# Designing a minibinder against a DUF1569 protein

Our target is a DUF1569 domain-containing protein from Neorhodopirellula lusitana, possibly just one domain of it. The site combines a greasy helical stretch, a neighbouring loop and a histidine-bearing helix.

Here is the target: MTRRKLNFDSLDEVIQEAQRLLASGYTRNGNWSLGQACRHMRLTIEANMDGYPWWMSITAPVRPLLRWLVLPKLLRGDSPAGLMTAGMFVPPDDMNDAEEIALLAEAVARFKGYQGRLYPHPGFGRLSHSEFERFHAMHAAHHLGFLA

And here is our 94-residue starting minibinder: GLLGDFDLDNPVDLRKFTATLIAIALYAYAVRRYGDDRDAARAAFAELFDAFFAGVDDDNDDLPPESRRRIKRYLRRLFSALQRAIDRYFERRQ

Co-folded model of the target and the binder:
């Protein structure tokens, strides 16, 4: 699969790129439509604030090793590798692109103003709000990179 | 071997290794939670592993399709090996 190398300095740029793809039309170089990518990203951002599926806490004993292996690469801006995607974060077929962009924008706005404690990521554990913001932006760059 | 030859600078091997750690954690949970009931432990492990496996293509969508097939083949072998490990765990407790 061919993937563009995108770099977002903020989550607002994620929304801007999604809106650009909607307006111009796009080619799918991966498995997901724009709406599907936006839903996946939204659910991941919401889980960071609201909690992950219960079973993902089962990985806690191995999380320090996963964090040691993966987090430095992620924070340098490398593509995410070895991250867990639970089956319930896999988006359904037949998504409405415009509706999912709007819902993602709401989740981004909520995250930017969020003052609560963020849940530890199942694969690499606790990060600060600014570190999670970078993670979410890089995660979005990964998935939007499959759309051209 | 299953656990022996990971080059963690190789992207495919890194993903096999991290997936192995996750699968071992799922195994350990299942045998601990259902320590008196082999069939329940096997079913719980299968359910958890299936939820994990359903996301594997999305977790590795930046790899060539051939590499993803190799990871999935490895994970299916790992599933079978850990199901057998559940059986051996309960045989020793009889």
């Amino acid at each position: 699969m061919t993937r563009r190398k995108l770099n977002f300095d903020s989550l607002d740029e994620v929304i801007q790129e999604a809106q650009r793809l909607l307006a111009s039309g796009y080619t799918r170089n991966g498995n997901w439509s724009l709406g599907q990518a936006c839903r996946h990203m939204r659910l991941t951002i919401e889980a960071n604030m609201d909690g992950y599926p219960w079973w993902m806490s089962i990985t806690a004993p191995v999380r320090p090793l996963l964090r040691w292996l993966v987090l430095p690469k992620l924070l340098r801006g490398d593509s995410p590798a070895g991250l867990m995607t639970a089956g319930m974060f896999v988006p359904p077929d037949d998504m409405n692109d415009a509706e999912e962009i709007a819902l993602l924008a709401e989740a981004v706005a909520r995250f930017k103003g969020y003052q609560g404690r963020l849940y530890p990521h199942p694969g690499f554990g606790r990060l600060s709000h600014s570190e999670f913001e970078r993670f979410h932006a890089m995660h979005a760059a990964h998935h939007l990179g499959f759309l051209a | 071997g299953l656990l022996g030859d990971f080059d963690l600078d190789n992207p495919v091997d890194l993903r096999k290794f991290t997936a192995t750690l996750i699968a071992i954690a799922l195994y350990a949970y299942a045998v601990r939670r259902y320590g008196d009931d082999r069939d329940a432990a096997r079913a719980a492990f299968a359910e958890l592993f299936d939820a994990f496996f359903a996301g594997v293509d999305d977790d590795n969508d930046d790899l060539p399709p051939e590499s993803r097939r190799r990871i999935k083949r490895y994970l299916r072998r790992l599933f079978s090996a850990l199901q057998r490990a559940i059986d051996r765990y309960f045989e020793r407790r009889q």

The binder's first helix lies along the target's stretch from Trp54 to Leu69. Its second helix meets target Trp55, Ile58 and Thr85, and the following loop reaches target His142 and Phe146. All the structures and outcomes we discuss are computed, and none has been confirmed by experiment.

## T18S + A54E

If T18S + A54E is introduced, the predicted verdict for binding is impairment. Binder Thr18 starts against target Leu66, while binder Ala54 grazes target Gly87 and Val90. The variant cannot be placed reliably, so we have no new contacts to inspect. Losing threonine's methyl group or bringing a charge near valine could each be responsible.

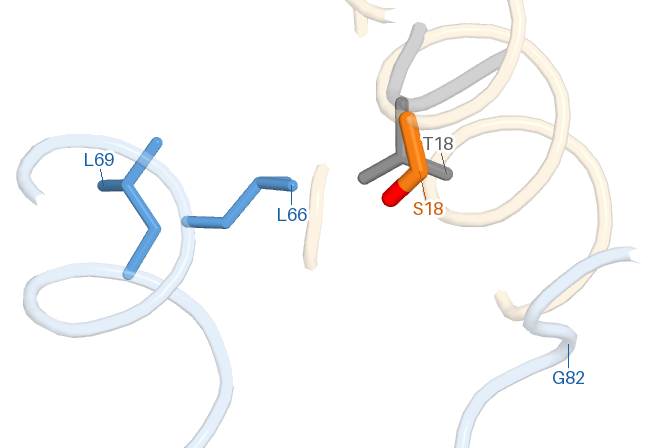
T18S is shown near target Leu66, Leu69 and Gly82, with the old side chain gray, the new one orange and target residues blue. Dashes in these pictures mark polar contacts in a single prediction; the description keeps to bonds found in a majority of the models.

## L8E + L14I

Next is L8E + L14I, and the prediction is an impaired binder. Binder Leu8 only brushes target Leu69, and binder Leu14 has no steady partner. The variant's position is uncertain, and such sparse contacts do little to explain why. We keep the starting design.

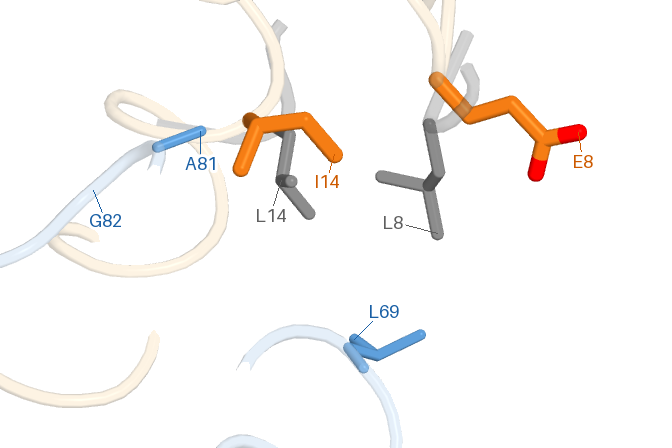
L8E + L14I is shown beside target Leu69, Ala81 and Gly82.

## L48A

Set L48A against the running best, and the predicted advantage goes to the running best. Binder Leu48, on the second helix, rests against target Trp55 and Ile58. With alanine, no dependable complex emerges. This replacement comes alone, so we can reasonably infer that leucine's hydrophobic reach matters.

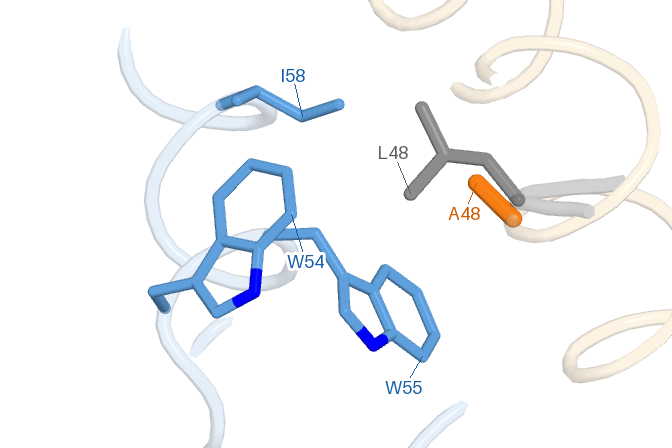
L48A is shown with target Trp54, Trp55 and Ile58.

## Y29E

According to the prediction, Y29E makes the binder worse at holding the target. Binder Tyr29, on the first helix, lies against target Trp54 and Ile58, and the glutamate variant has no clear docking position. A charged carboxylate is probably a poor substitute for an aromatic ring on this greasy surface.

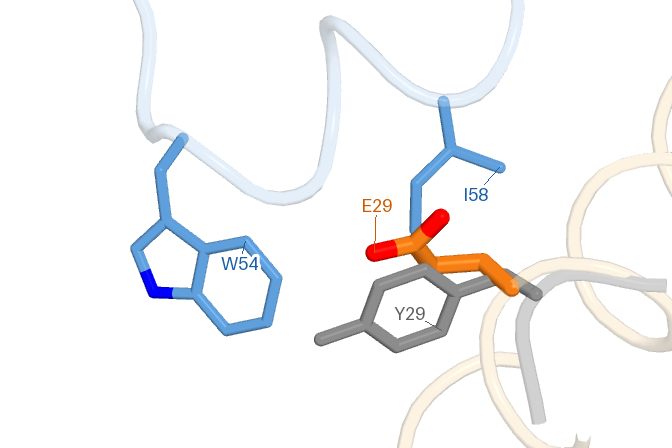
Y29E is shown with target Trp54 and Ile58.

## L8M + L21M

When L8M + L21M is introduced, the modelled complex is weaker. Binder Leu21 nestles among target Val62, Leu65 and Leu66, while binder Leu8 is peripheral. The variant's placement is unresolved. Flexible methionine may fill that hollow less well than branched leucine, although we cannot separate the two replacements.

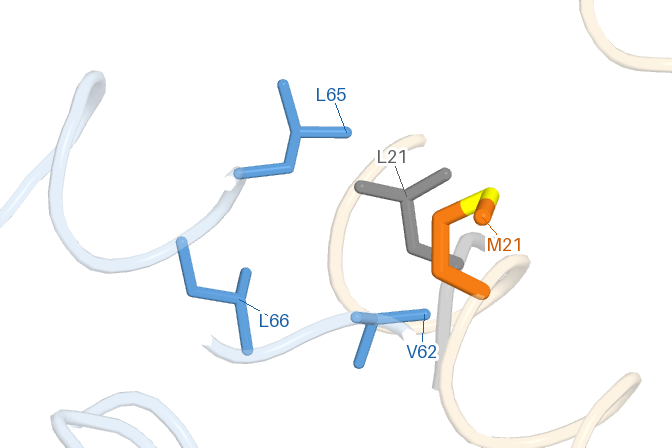
L21M is shown among target Val62, Leu65 and Leu66.

## L8V

If we introduce L8V, we expect essentially no change in binding. In the binder's opening loop, leucine skims target Leu69, and valine skims Leu69 and Lys73. This edge position seems to accept a smaller hydrophobic group without benefiting. The starting design remains the running best.

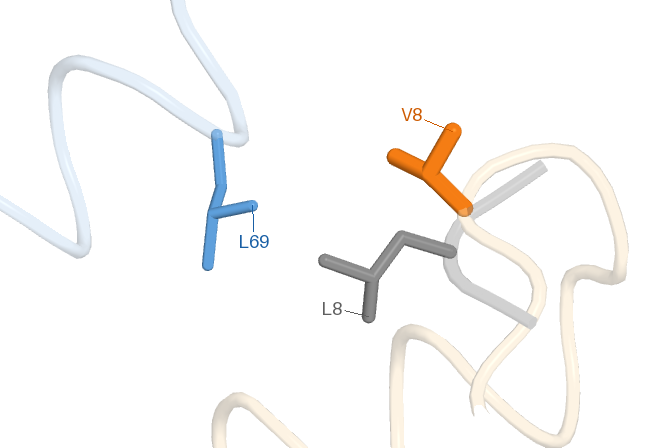
L8V is shown next to target Leu69.

## T18L + D62Y

For T18L + D62Y, the computed verdict is an impaired binder. Originally, binder Thr18 touches target Leu66, and binder Asp62 sits against target His142. Both replacements add bulk, and the variant's arrangement is too uncertain to show whether either one fits.

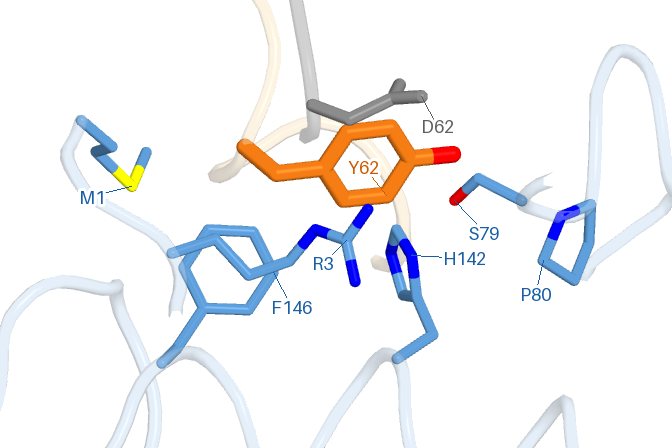
D62Y, with the variant laid onto the earlier design's pose, is shown near target Arg3, Pro80, His142 and Phe146.

## I22W + D59M

Comparing I22W + D59M with the running best, predicted binding favors the running best. Binder Ile22 contacts target Thr59 and Met84. Binder Asp59, in the loop after the second helix, hydrogen-bonds to both the side chain and backbone of target Thr85. The variant yields no trustworthy pose. Methionine cannot reproduce that bonding, and tryptophan may be too large, so either could be costly.

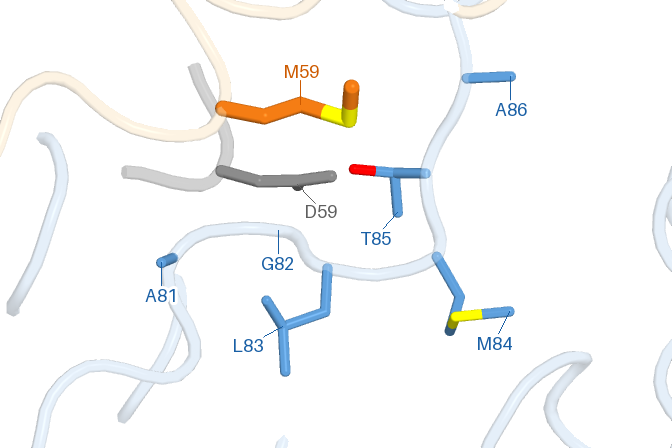
D59M is shown beside the target loop from Ala81 to Ala86.

## T18F

The prediction says T18F leaves the binder worse at holding the target. Binder Thr18's contact with target Leu66 gives way to an uncertain complex. Here position 18 changes alone, and a greasy neighbour is evidently not enough to make a large ring welcome. Along with the serine and leucine candidates, this suggests a need for threonine's particular shape or polarity.

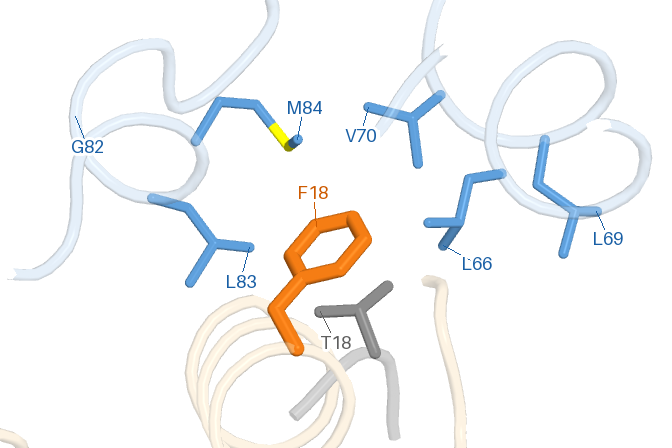
T18F is shown near target Leu66, Val70, Gly82 and Met84.

## Y29S + D59H

With Y29S + D59H, the complex is predicted to be weaker. Serine removes the binder ring that meets target Trp54 and Ile58, while histidine replaces the carboxylate that bonds to target Thr85. We get no reliable placement. As with Y29E, losing the ring might be sufficient, so this tells us little about histidine itself.

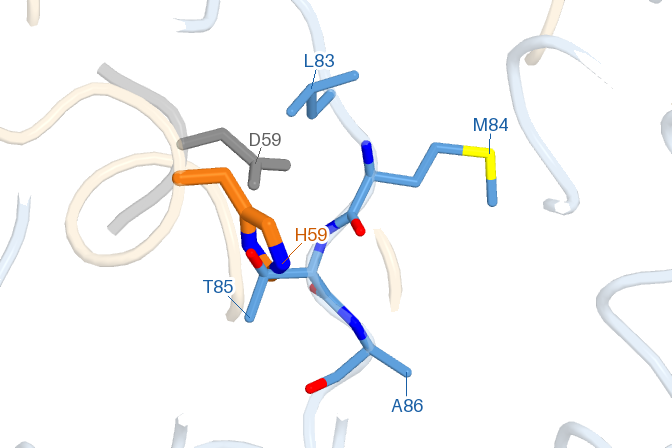
D59H, with the variant laid onto the earlier design's pose, is shown near target Leu83, Met84, Thr85 and Ala86.

## L14E + D58A

If L14E + D58A is introduced, the predicted verdict is improvement. On the binder's first helix, Leu14 has no steady partner, but Glu14 forms a salt bridge with target Lys73. On the second, Ala58 keeps the aspartate's contacts with target Trp32 and Thr85, while nearby binder Asp62 loses touch with target His142.

Pairing opposite charges may help, and so may removing a charge beside tryptophan. We cannot divide the credit, and both replacements go into the new running best.

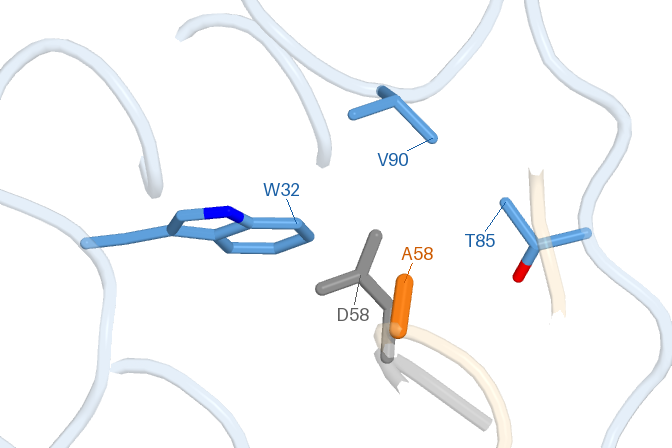
D58A is shown with target Trp32, Thr85 and Val90.

## A25M + D59L

Now take A25M + D59L, where the verdict is a severely impaired binder in the prediction. In the running best, binder Ala25 fits against target Ile58 and Val62. Binder Asp59 lies along target Leu83 to Thr85, hydrogen-bonding to Thr85 and, backbone to backbone, to Gly82. The variant has no convincing pose. Methionine may crowd the helix contact, and leucine cannot supply aspartate's side-chain hydrogen bonds.

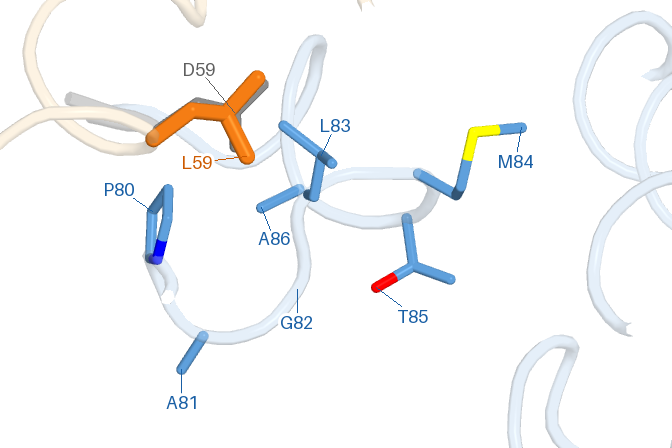
D59L is shown along the target loop from Pro80 to Ala86.

## D61I

Put D61I against the running best, and the variant has a large predicted advantage. Binder Asp61, in the loop, hydrogen-bonds to target His142 and leans on Phe146. Isoleucine gives up that bond and only grazes Phe146.

Elsewhere, binder Leu8 gains contact with target Leu69, and binder Arg15 and Val56 with target Leu83. Binder Leu48 loses target Trp54 and Trp55, and binder Ala51 also loses Trp55. The local contacts do not explain the gain; perhaps shedding a charge lets the whole interface settle differently. Notice that a modelled hydrogen bond need not be worth keeping. We carry D61I forward.

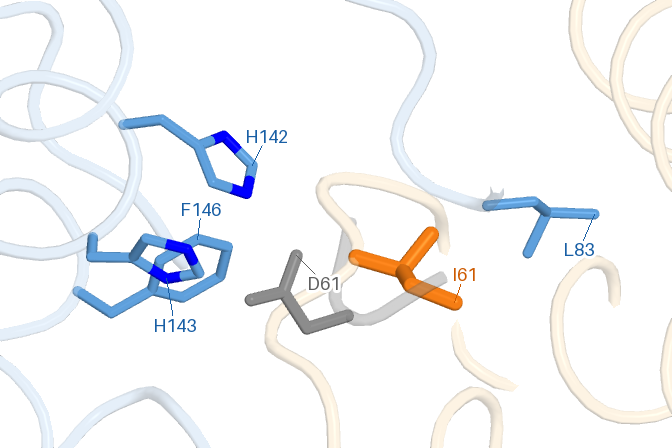
D61I is shown with target Leu83, His142, His143 and Phe146.

## A51L + Q83L

According to the prediction, A51L + Q83L makes the binder better at holding the target. Binder Ala51 just reaches target Gly87, whereas Leu51 lies against target Trp55 and makes a backbone hydrogen bond with Gly87. Binder Leu48 regains Trp55, and binder Phe52 meets target Trp55 and Thr59. Meanwhile, binder Ala25 loses target Ile58, and binder Asp62 loses target Arg3.

Binder position 83, on the third helix, has no steady target contact before or after. Fuller hydrophobic cover of Trp55 is therefore a plausible explanation, though an indirect effect of Q83L remains possible. Both replacements join the running best.

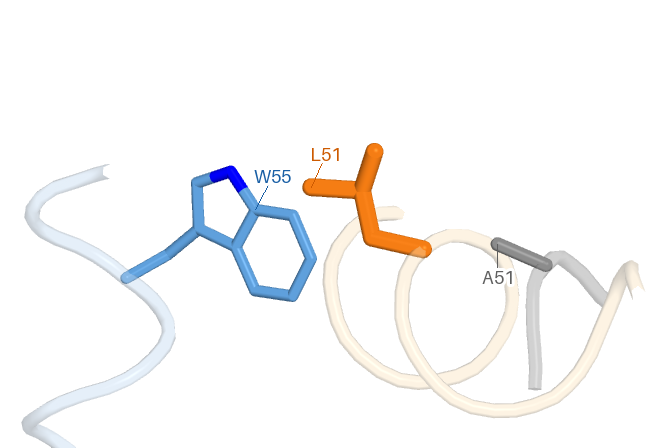
A51L is shown beside target Trp55.

## T18I + D59E

When T18I + D59E is introduced, the modelled complex is much weaker. Binder Thr18 touches target Leu66 and hydrogen-bonds to the backbone of Gly82. Isoleucine touches target Leu66, Val70, Leu83 and Met84, but loses that bond. Binder Glu59 keeps aspartate's bond to target Thr85 while losing the backbone bond to Asn31, and binder Leu21 slips off target Val62.

Broader greasy contact apparently does not make up for disturbed polar geometry, though either replacement could be responsible. We keep neither.

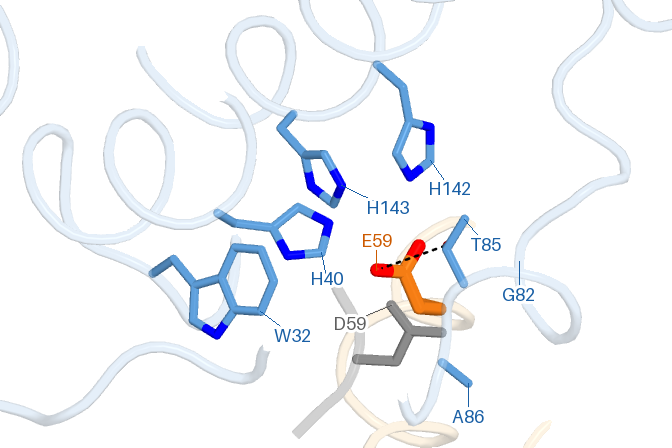
D59E is shown near target Trp32, Gly82, Thr85 and His142.

## The resulting design

The best design overall is the A51L + Q83L candidate, which carries L14E + A51L + D58A + D61I + Q83L relative to the start. It is predicted to bind far better than the starting design, with a confidently modelled interface.

Here is its sequence: GLLGDFDLDNPVDERKFTATLIAIALYAYAVRRYGDDRDAARAAFAELFDLFFAGVDADNIDLPPESRRRIKRYLRRLFSALLRAIDRYFERRQ

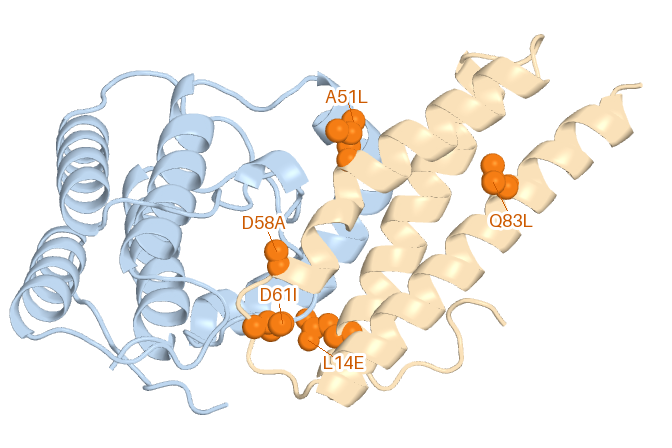
The whole final complex is shown with the target pale blue, the binder pale orange and the side chains that differ from the start as orange spheres.

## What this target wants

The predictions favor continuous hydrophobic cover of the target's helical stretch. Binder Phe17 and Leu21 meet target Leu65 and its neighbours, with a small Ala25 beside target Val62. Aromatic Tyr29 covers target Trp54 and Ile58, and binder Leu48, Leu51 and Phe52 surround target Trp55.

Around that core, they favor well-placed polar groups: binder Glu14 beside target Lys73, Thr18 at the backbone of target Gly82, and Asp59 at target Thr85. Binder Asn60 also hydrogen-bonds to target Asn31 and His143, though it is untested. Uncharged side chains are favored at binder position 61 and, less certainly, at 58.

The predictions argue against shrinking binder Leu48, trading Tyr29 for a non-aromatic polar residue, or enlarging Thr18. Every candidate that replaces binder Asp59 also fares worse, but always with a second replacement, so keeping that aspartate is a prudent choice rather than a demonstrated requirement.